The target is a LysR family transcriptional regulator from Pseudomonadota.

Target sequence: MPASRIPSLNWLRVFEAAAQTESFARAAERLNMSAAAVSQQIKALESHLGRELFTREAKRVVLTEVGRSFLPAVQQSLYSVETTAAALFGTR

Starting minibinder: SRREKLLKQAEETKETLEEFKEKVEEYRKNGDDDDDEDVEKNFKYFIWFILDFLDIILEEFGPPFEVDPDNVDFDELIEKFDELIEFLKNA

The predicted pose of the binder on its target:
Amino acid sequence: MPASRIPSLNWLRVFEAAAQTESFARAAERLNMSAAAVSQQIKALESHLGRELFTREAKRVVLTEVGRSFLPAVQQSLYSVETTAAALFGTR
Amino acid sequence: SRREKLLKQAEETKETLEEFKEKVEEYRKNGDDDDDEDVEKNFKYFIWFILDFLDIILEEFGPPFEVDPDNVDFDELIEKFDELIEFLKNA
Repeated sequence: MPASRIPSLNWLRVFEAAAQTESFARAAERLNMSAAAVSQQIKALESHLGRELFTREAKRVVLTEVGRSFLPAVQQSLYSVETTAAALFGTR
Repeated sequence: SRREKLLKQAEETKETLEEFKEKVEEYRKNGDDDDDEDVEKNFKYFIWFILDFLDIILEEFGPPFEVDPDNVDFDELIEKFDELIEFLKNA
């Protein structure tokens, strides 16, 4: 069993970037991450959740139906942490 | 620059490809279930990364090389990345 039922925030950041760019390579560029890191973190997230979040159409990585349903919760969670930290600690 | 970012990404991707070659070869020799599901599954998404990266190269510089995600030859792919890296250095 996993040590935590909540996915890693780093995995969720990669998921959001890949969903928005429809590209693992562009997500890596945006986040300044290596190919290894992006690939591993997407796979880790999917293994943790037990479902695939992406599929491949010819030229693009696209969300599965489950991935599309999950994205709003991820975006809201990351936004809430980011904006609250900025307001409280000036991390921007 | 954009070219310099793509060059760095190509170099890092080649290093990862060399590491995957070693891991896949070790996995196939040993057949152990401790790490094997992660090796094969992680390799799939790394290949998707390569396909996305080649699409970026296509947009910027014209057609690169093709990769069959279902039949990857590591030595050929590494050689193609060496050629791509030299191209990016001189572009």

All structures and effects on binding described here come from computation, not from experiment.

## Design 1: K41Y

Replacing Lys41, in the binder's second helix, with tyrosine is predicted to be deleterious. The lysine rests against target Lys43, and the tyrosine keeps that contact while adding a hydrogen bond to target Glu46. One possible explanation is that the new bond does not make up for losing a positive charge near that glutamate.

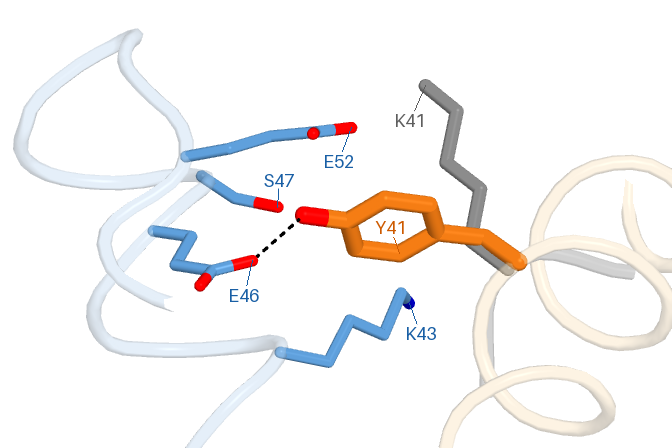
K41Y, with the old side chain in gray, the new one in orange, and target Lys43, Glu46, Ser47 and Glu52 in blue. In every panel, a dashed line is a polar contact in that particular model; the text goes by what most predictions agree on, which may be fewer bonds.

## Design 2: K41R

Arginine at the same position is predicted to boost binding over the starting design. It still lies against target Lys43, but also forms a salt bridge with Glu46 and a hydrogen bond to Ser47. Next door, binder Asn42 gains a hydrogen bond to target Ser39. Arginine probably suits this spot because it keeps the charge and can engage several partners at once. K41R becomes the running best.

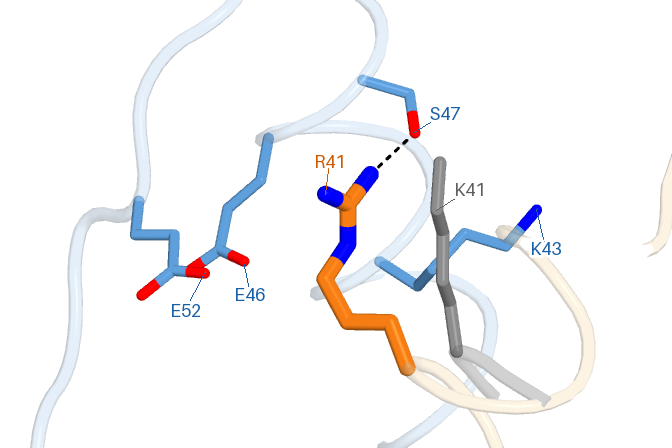
K41R beside target Lys43, Glu46, Ser47 and Glu52.

## Design 3: N42E

Adding N42E, one residue along the helix, gives a design that is superior by the score. The asparagine hydrogen-bonds to target Ser39 and Gln40, whereas the longer glutamate fits against both of them and Lys43. No salt bridge appears, although a negative charge near that lysine may still help. The running best now carries K41R/N42E.

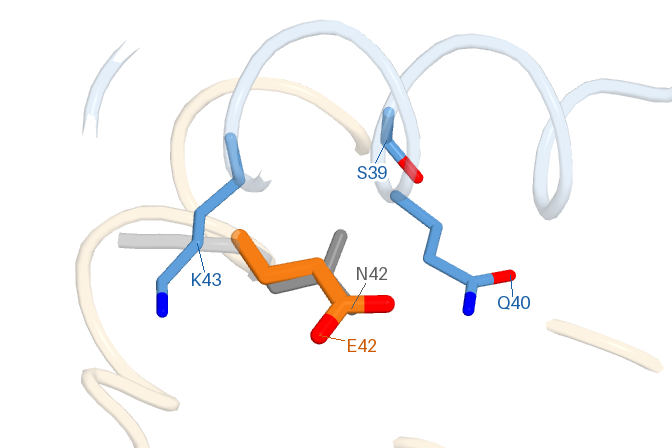
N42E with target Ser39, Gln40 and Lys43.

## Design 4: T16E/F46M

Together, T16E in the first helix and F46M in the second are predicted to diminish binding. Glu16 keeps the threonine's contact with target Ala36 and adds hydrogen bonds to Ser34 and the backbone of Ala35 and Ala36. Met46 makes a backbone hydrogen bond to target Ser39 but loses the phenylalanine's packing against Ala35. That nonpolar loss may outweigh the polar gains, though this pair cannot separate the two effects.

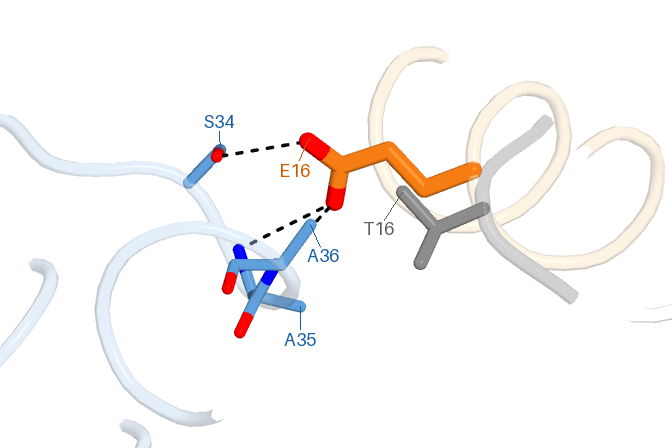
T16E next to target Ser34, Ala35 and Ala36.

## Design 5: F20N

F20N, in the first helix, is predicted to be strongly deleterious. Neither side chain keeps a lasting contact with the target, so the interface offers no direct explanation. Phenylalanine may support the binder's own hydrophobic core, a job that a small, polar asparagine would do poorly.

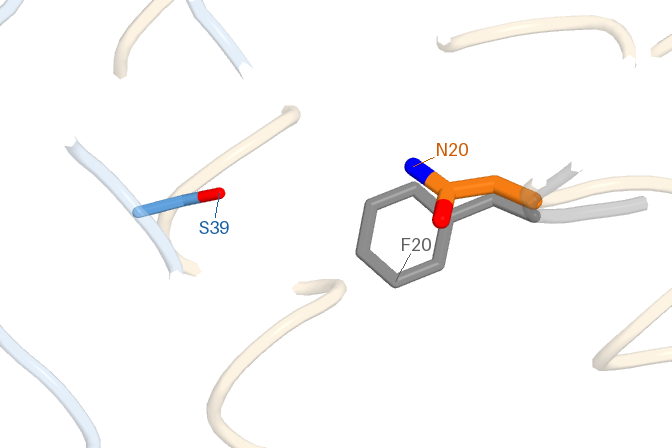
F20N, shown with target Ser39.

## Design 6: F53L

With F53L in the second helix, the design is inferior to the running best by the score. Both residues only graze target Ala25, which leaves the result unexplained by contacts. The larger ring may fill space within the binder that leucine leaves empty.

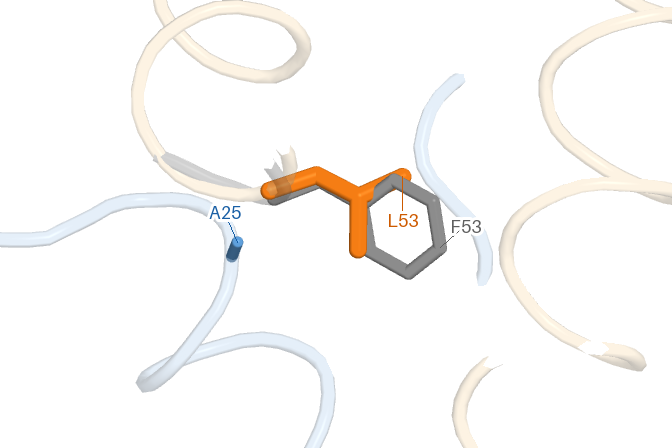
F53L near target Ala25.

## Design 7: F20L

Leucine in place of binder Phe20 is predicted to diminish binding, though less severely than asparagine. It has no persistent partner on the target, and binder Glu42 loses its contact with target Ser39. The ordering fits a structural role for position 20, with leucine preserving the hydrophobic character but not the full bulk of the ring.

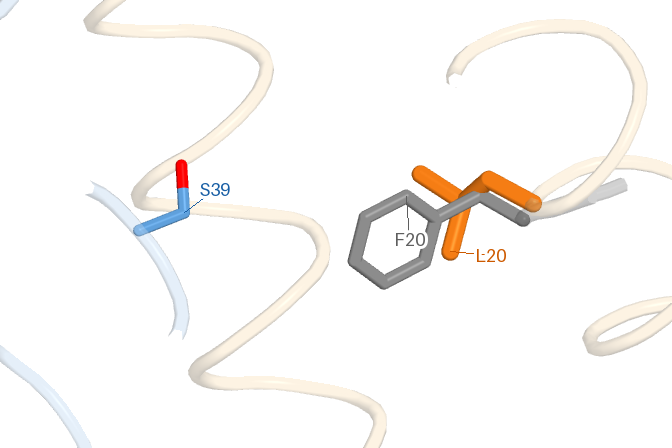
F20L, shown with target Ser39.

## Design 8: Q9I/E12T

The first-helix pair Q9I/E12T is predicted to be beneficial. Gln9 only brushes target Ala25, Ala28 and Glu29, while Ile9 settles against Glu29. Position 12 stays at the fringe of target Ser34 either way. In the second helix, binder Phe49 gains a contact with target Val38. Closer nonpolar packing is a plausible cause, but neither substitution can take the credit alone. Both join K41R/N42E in the running best.

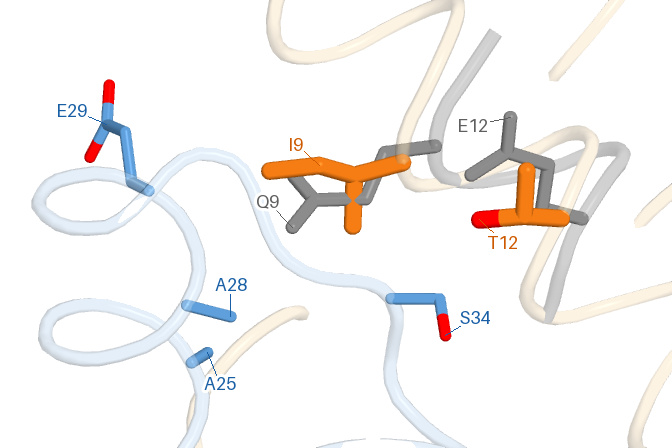
Q9I and E12T with target Ala25, Ala28, Glu29 and Ser34.

## Design 9: D38Y/D55W

Swapping two second-helix aspartates for aromatics, D38Y/D55W, is inferior by the score. Both aspartates make only glancing contacts. Tyr38 finds no stable partner, while Trp55 leans on target Lys59. Other contacts appear too, including a salt bridge from binder Glu42 to target Lys43. However, binder Arg41 loses its packing with target Lys43 and its bonds to Glu46 and Ser47, which may cost more than the additions return.

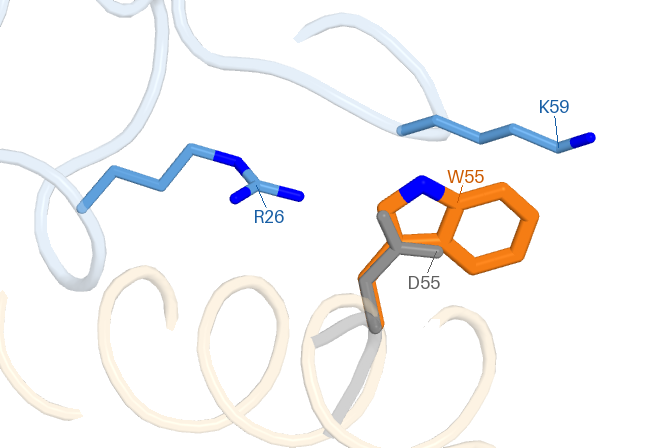
D55W beside target Arg26 and Lys59.

## Design 10: D38S/L51F

D38S/L51F, also in the second helix, is predicted to be deleterious. Ser38 turns a marginal contact with target Lys43 into a hydrogen bond, but binder Arg41 stops packing against that lysine. Meanwhile, Phe51 only skims target Arg56, where leucine sits snugly. Either loss could matter, and the second shows that a bigger side chain need not make more contact.

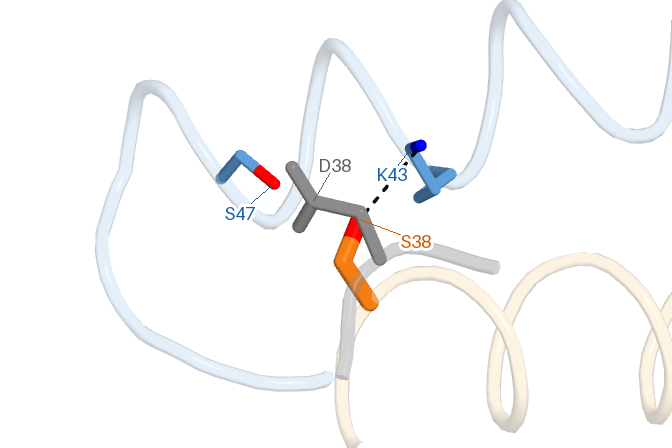
D38S with target Lys43 and Ser47.

## Design 11: E42K

Reversing the charge at binder position 42 is predicted to diminish binding. Lys42 still touches target Gln40 and Lys43, and even hydrogen-bonds to Gln40, but it gives up Ser39. It also puts a positive charge beside target Lys43. Repulsion there is a likely cost, and a new salt bridge from binder Asp38 to the same lysine apparently does not offset it.

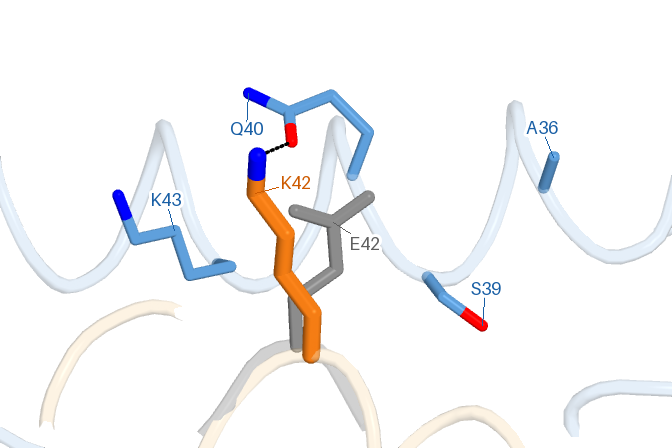
E42K among target Ala36, Ser39, Gln40 and Lys43.

## Design 12: T16E/P69E

Combining T16E with the loop substitution P69E is predicted to be neutral. Glu16 again hydrogen-bonds to target Ser34 and the backbone of Ala35 and Ala36, while position 69 stays off the interface. Binder Lys5 gains a salt bridge to target Glu29, but binder Ile9, Thr13 and Phe49 lose their packing with target Glu29, Ala35 and Val38, respectively. Gains and losses may cancel, and the running best is unchanged.

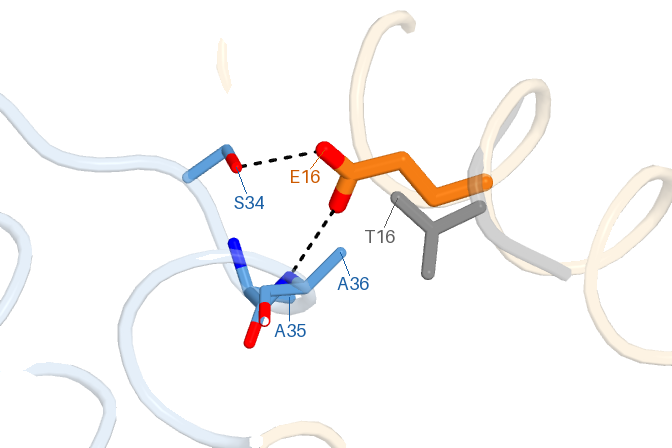
T16E alongside target Ser34, Ala35 and Ala36.

## Design 13: F20L

Made on a running best that now includes Q9I/E12T, F20L is again inferior by the score. Position 20 still has no regular contact with the target, and this time binder Thr13 slips away from target Ala35. A loss elsewhere in both backgrounds suggests that Phe20 helps hold the binding surface in shape.

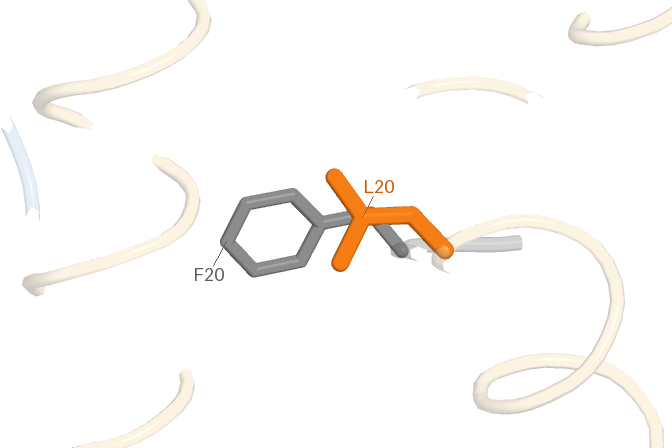
F20L, with no target residue near enough to draw.

## Design 14: F46M/P69E

The combination F46M/P69E is predicted to be deleterious. Met46 again trades packing against target Ala35 for a backbone hydrogen bond to Ser39, and the loop residue remains out of contact. Binder Phe49 picks up target Ser34, while binder Glu42 loses target Ser39. Since both pairs containing F46M fall behind and T16E/P69E does not, the methionine is the likelier cause, though it has not been tested alone.

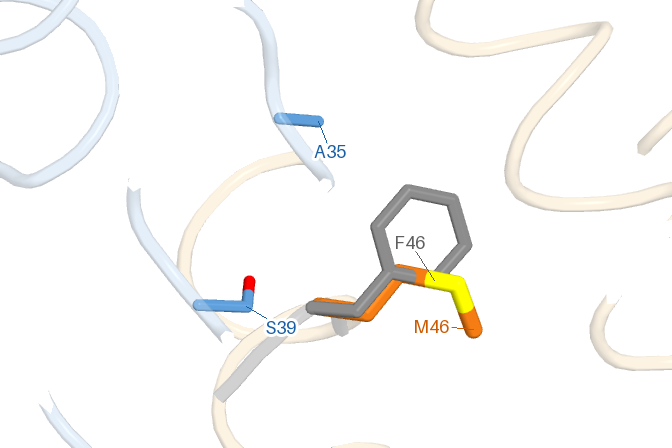
F46M with target Ala35 and Ser39.

## Design 15: K5M/E42R

K5M/E42R is predicted to diminish binding sharply. In the first helix, Met5 still touches target Glu29 but lacks the lysine's hydrogen bonds to that residue's backbone and to Asn32. Arg42 loses target Ser39 and Gln40, keeping only the like-charged Lys43. As with E42K, binder Asp38 forms a salt bridge to that lysine without rescuing the design. Both lost bonds and repulsion may contribute.

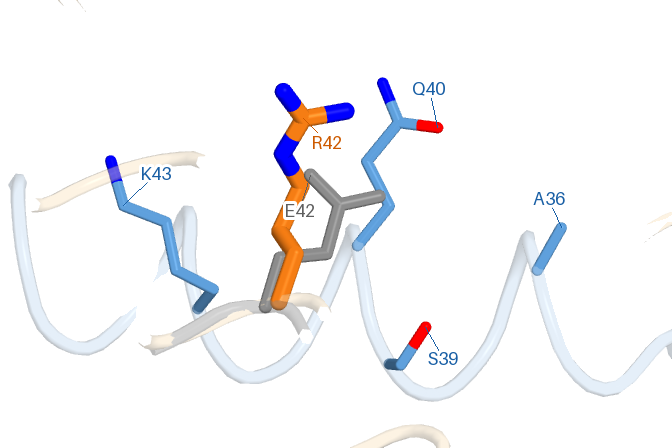
E42R near target Ala36, Ser39, Gln40 and Lys43.

## Design 16: R2K/I56V

With R2K in the first helix and I56V in the second, the design is far inferior by the score. Lys2 keeps the arginine's salt bridge to target Glu29 and likewise sits near the positive Arg26. Val56 retains the isoleucine's contact with target Arg26 but no longer reaches Ala25. That gap may matter, but such modest changes do not fully explain so large a drop.

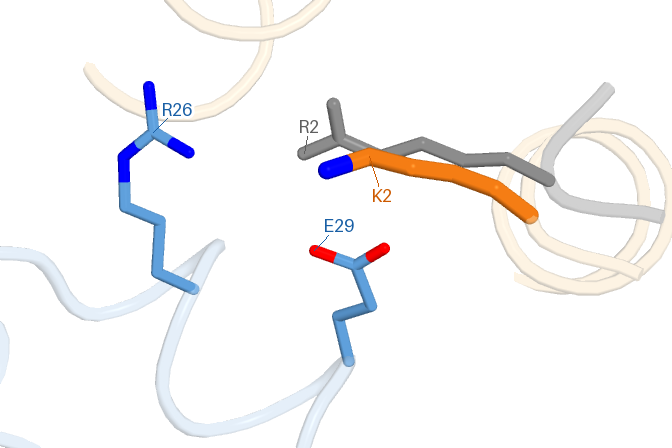
R2K with target Arg26 and Glu29.

## Design 17: E18K

E18K is predicted to be neutral and is not carried forward. This first-helix position has no sustained contact with the target before or after the change. It probably faces solvent, where either charge is comfortable.

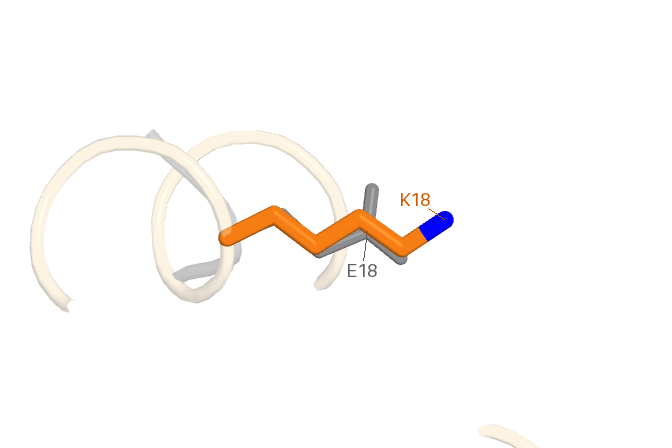
E18K, with no target residue within drawing range.

## Design 18: E42P/D52N

The second-helix pair E42P/D52N is predicted to be severely deleterious. The binder can no longer be placed reliably on the target, so its new contacts are unknown. In the running best, Asp52 sits against target Ser23 and Ala25, hydrogen-bonds to the Phe24 backbone and forms a salt bridge with Arg56. Asparagine lacks the charge for that bridge, while proline removes the binder's Glu42 side chain and tends to disrupt helices. Either could be responsible.

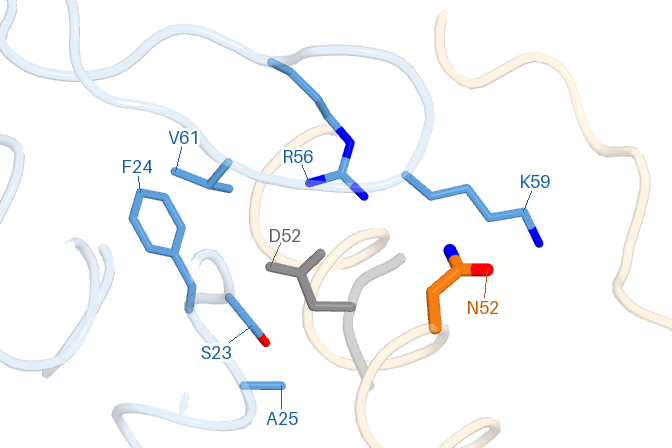
D52N, laid onto the earlier design's pose, with target Ser23, Phe24, Ala25, Arg56, Lys59 and Val61.

## Design 19: L51M/F53L

L51M/F53L is about level with the running best by the score, and is not kept. Met51 preserves the leucine's contact with target Arg56, and Leu53 now sits against Ala25. Binder Asp52 gains a hydrogen bond to target Ser23, while binder Glu59 loses its salt bridge to target Arg26. The flexible methionine might compensate for F53L, which is predicted to be deleterious alone, but that comparison comes from an earlier background.

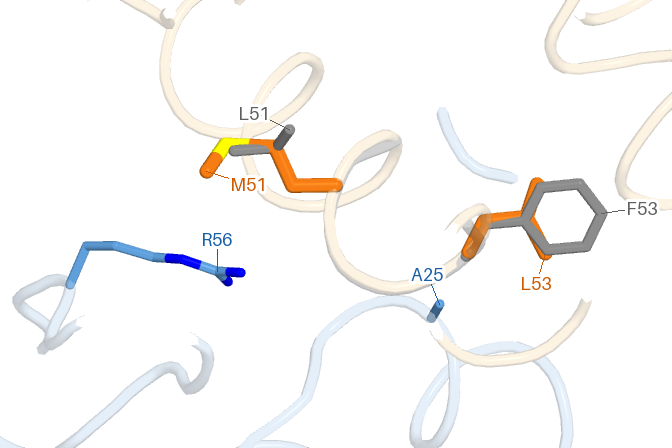
L51M and F53L with target Ala25 and Arg56.

## What the predictions favor

The best design overall is design 8, which carries Q9I/E12T/K41R/N42E. It is far superior to the start by the score, and its interface is predicted with confidence.

Final sequence: SRREKLLKIAETTKETLEEFKEKVEEYRKNGDDDDDEDVEREFKYFIWFILDFLDIILEEFGPPFEVDPDNVDFDELIEKFDELIEFLKNA

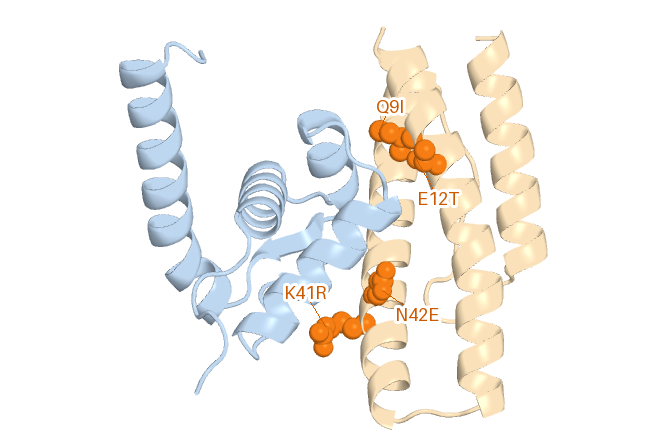
The whole final complex, with the target in pale blue, the binder in pale orange and the side chains that differ from the start as orange spheres.

The modelled interface centers on aromatic residues in the binder's second helix. Tyr45, Trp48 and Phe49 gather around target Phe24, and binder Phe46 covers target Ala35. The first three are never substituted, so their importance is inferred from contacts alone. Farther along, the predictions favor keeping binder Leu51 and Asp52 against target Arg56, and binder Ile56 against target Ala25 and Arg26, although that evidence comes from paired substitutions.

The clearest preferences concern charge. Binder position 41 does best with an arginine that reaches target Glu46 and Ser47, and position 42 with a glutamate beside target Lys43. On the first helix, the favored design has Arg2, Lys5 and Ile9 around target Glu29, with Ile9 and Thr12 supported only as a pair.

The predictions argue against a positive charge at binder position 42 and against shrinking binder Phe20, even though it lies off the interface. They also suggest caution about replacing the binder's Phe46 or Phe53, or putting proline in its second helix. Extra hydrogen bonds are no guarantee of better predicted binding, especially when they come at the expense of existing packing or a well-matched charge.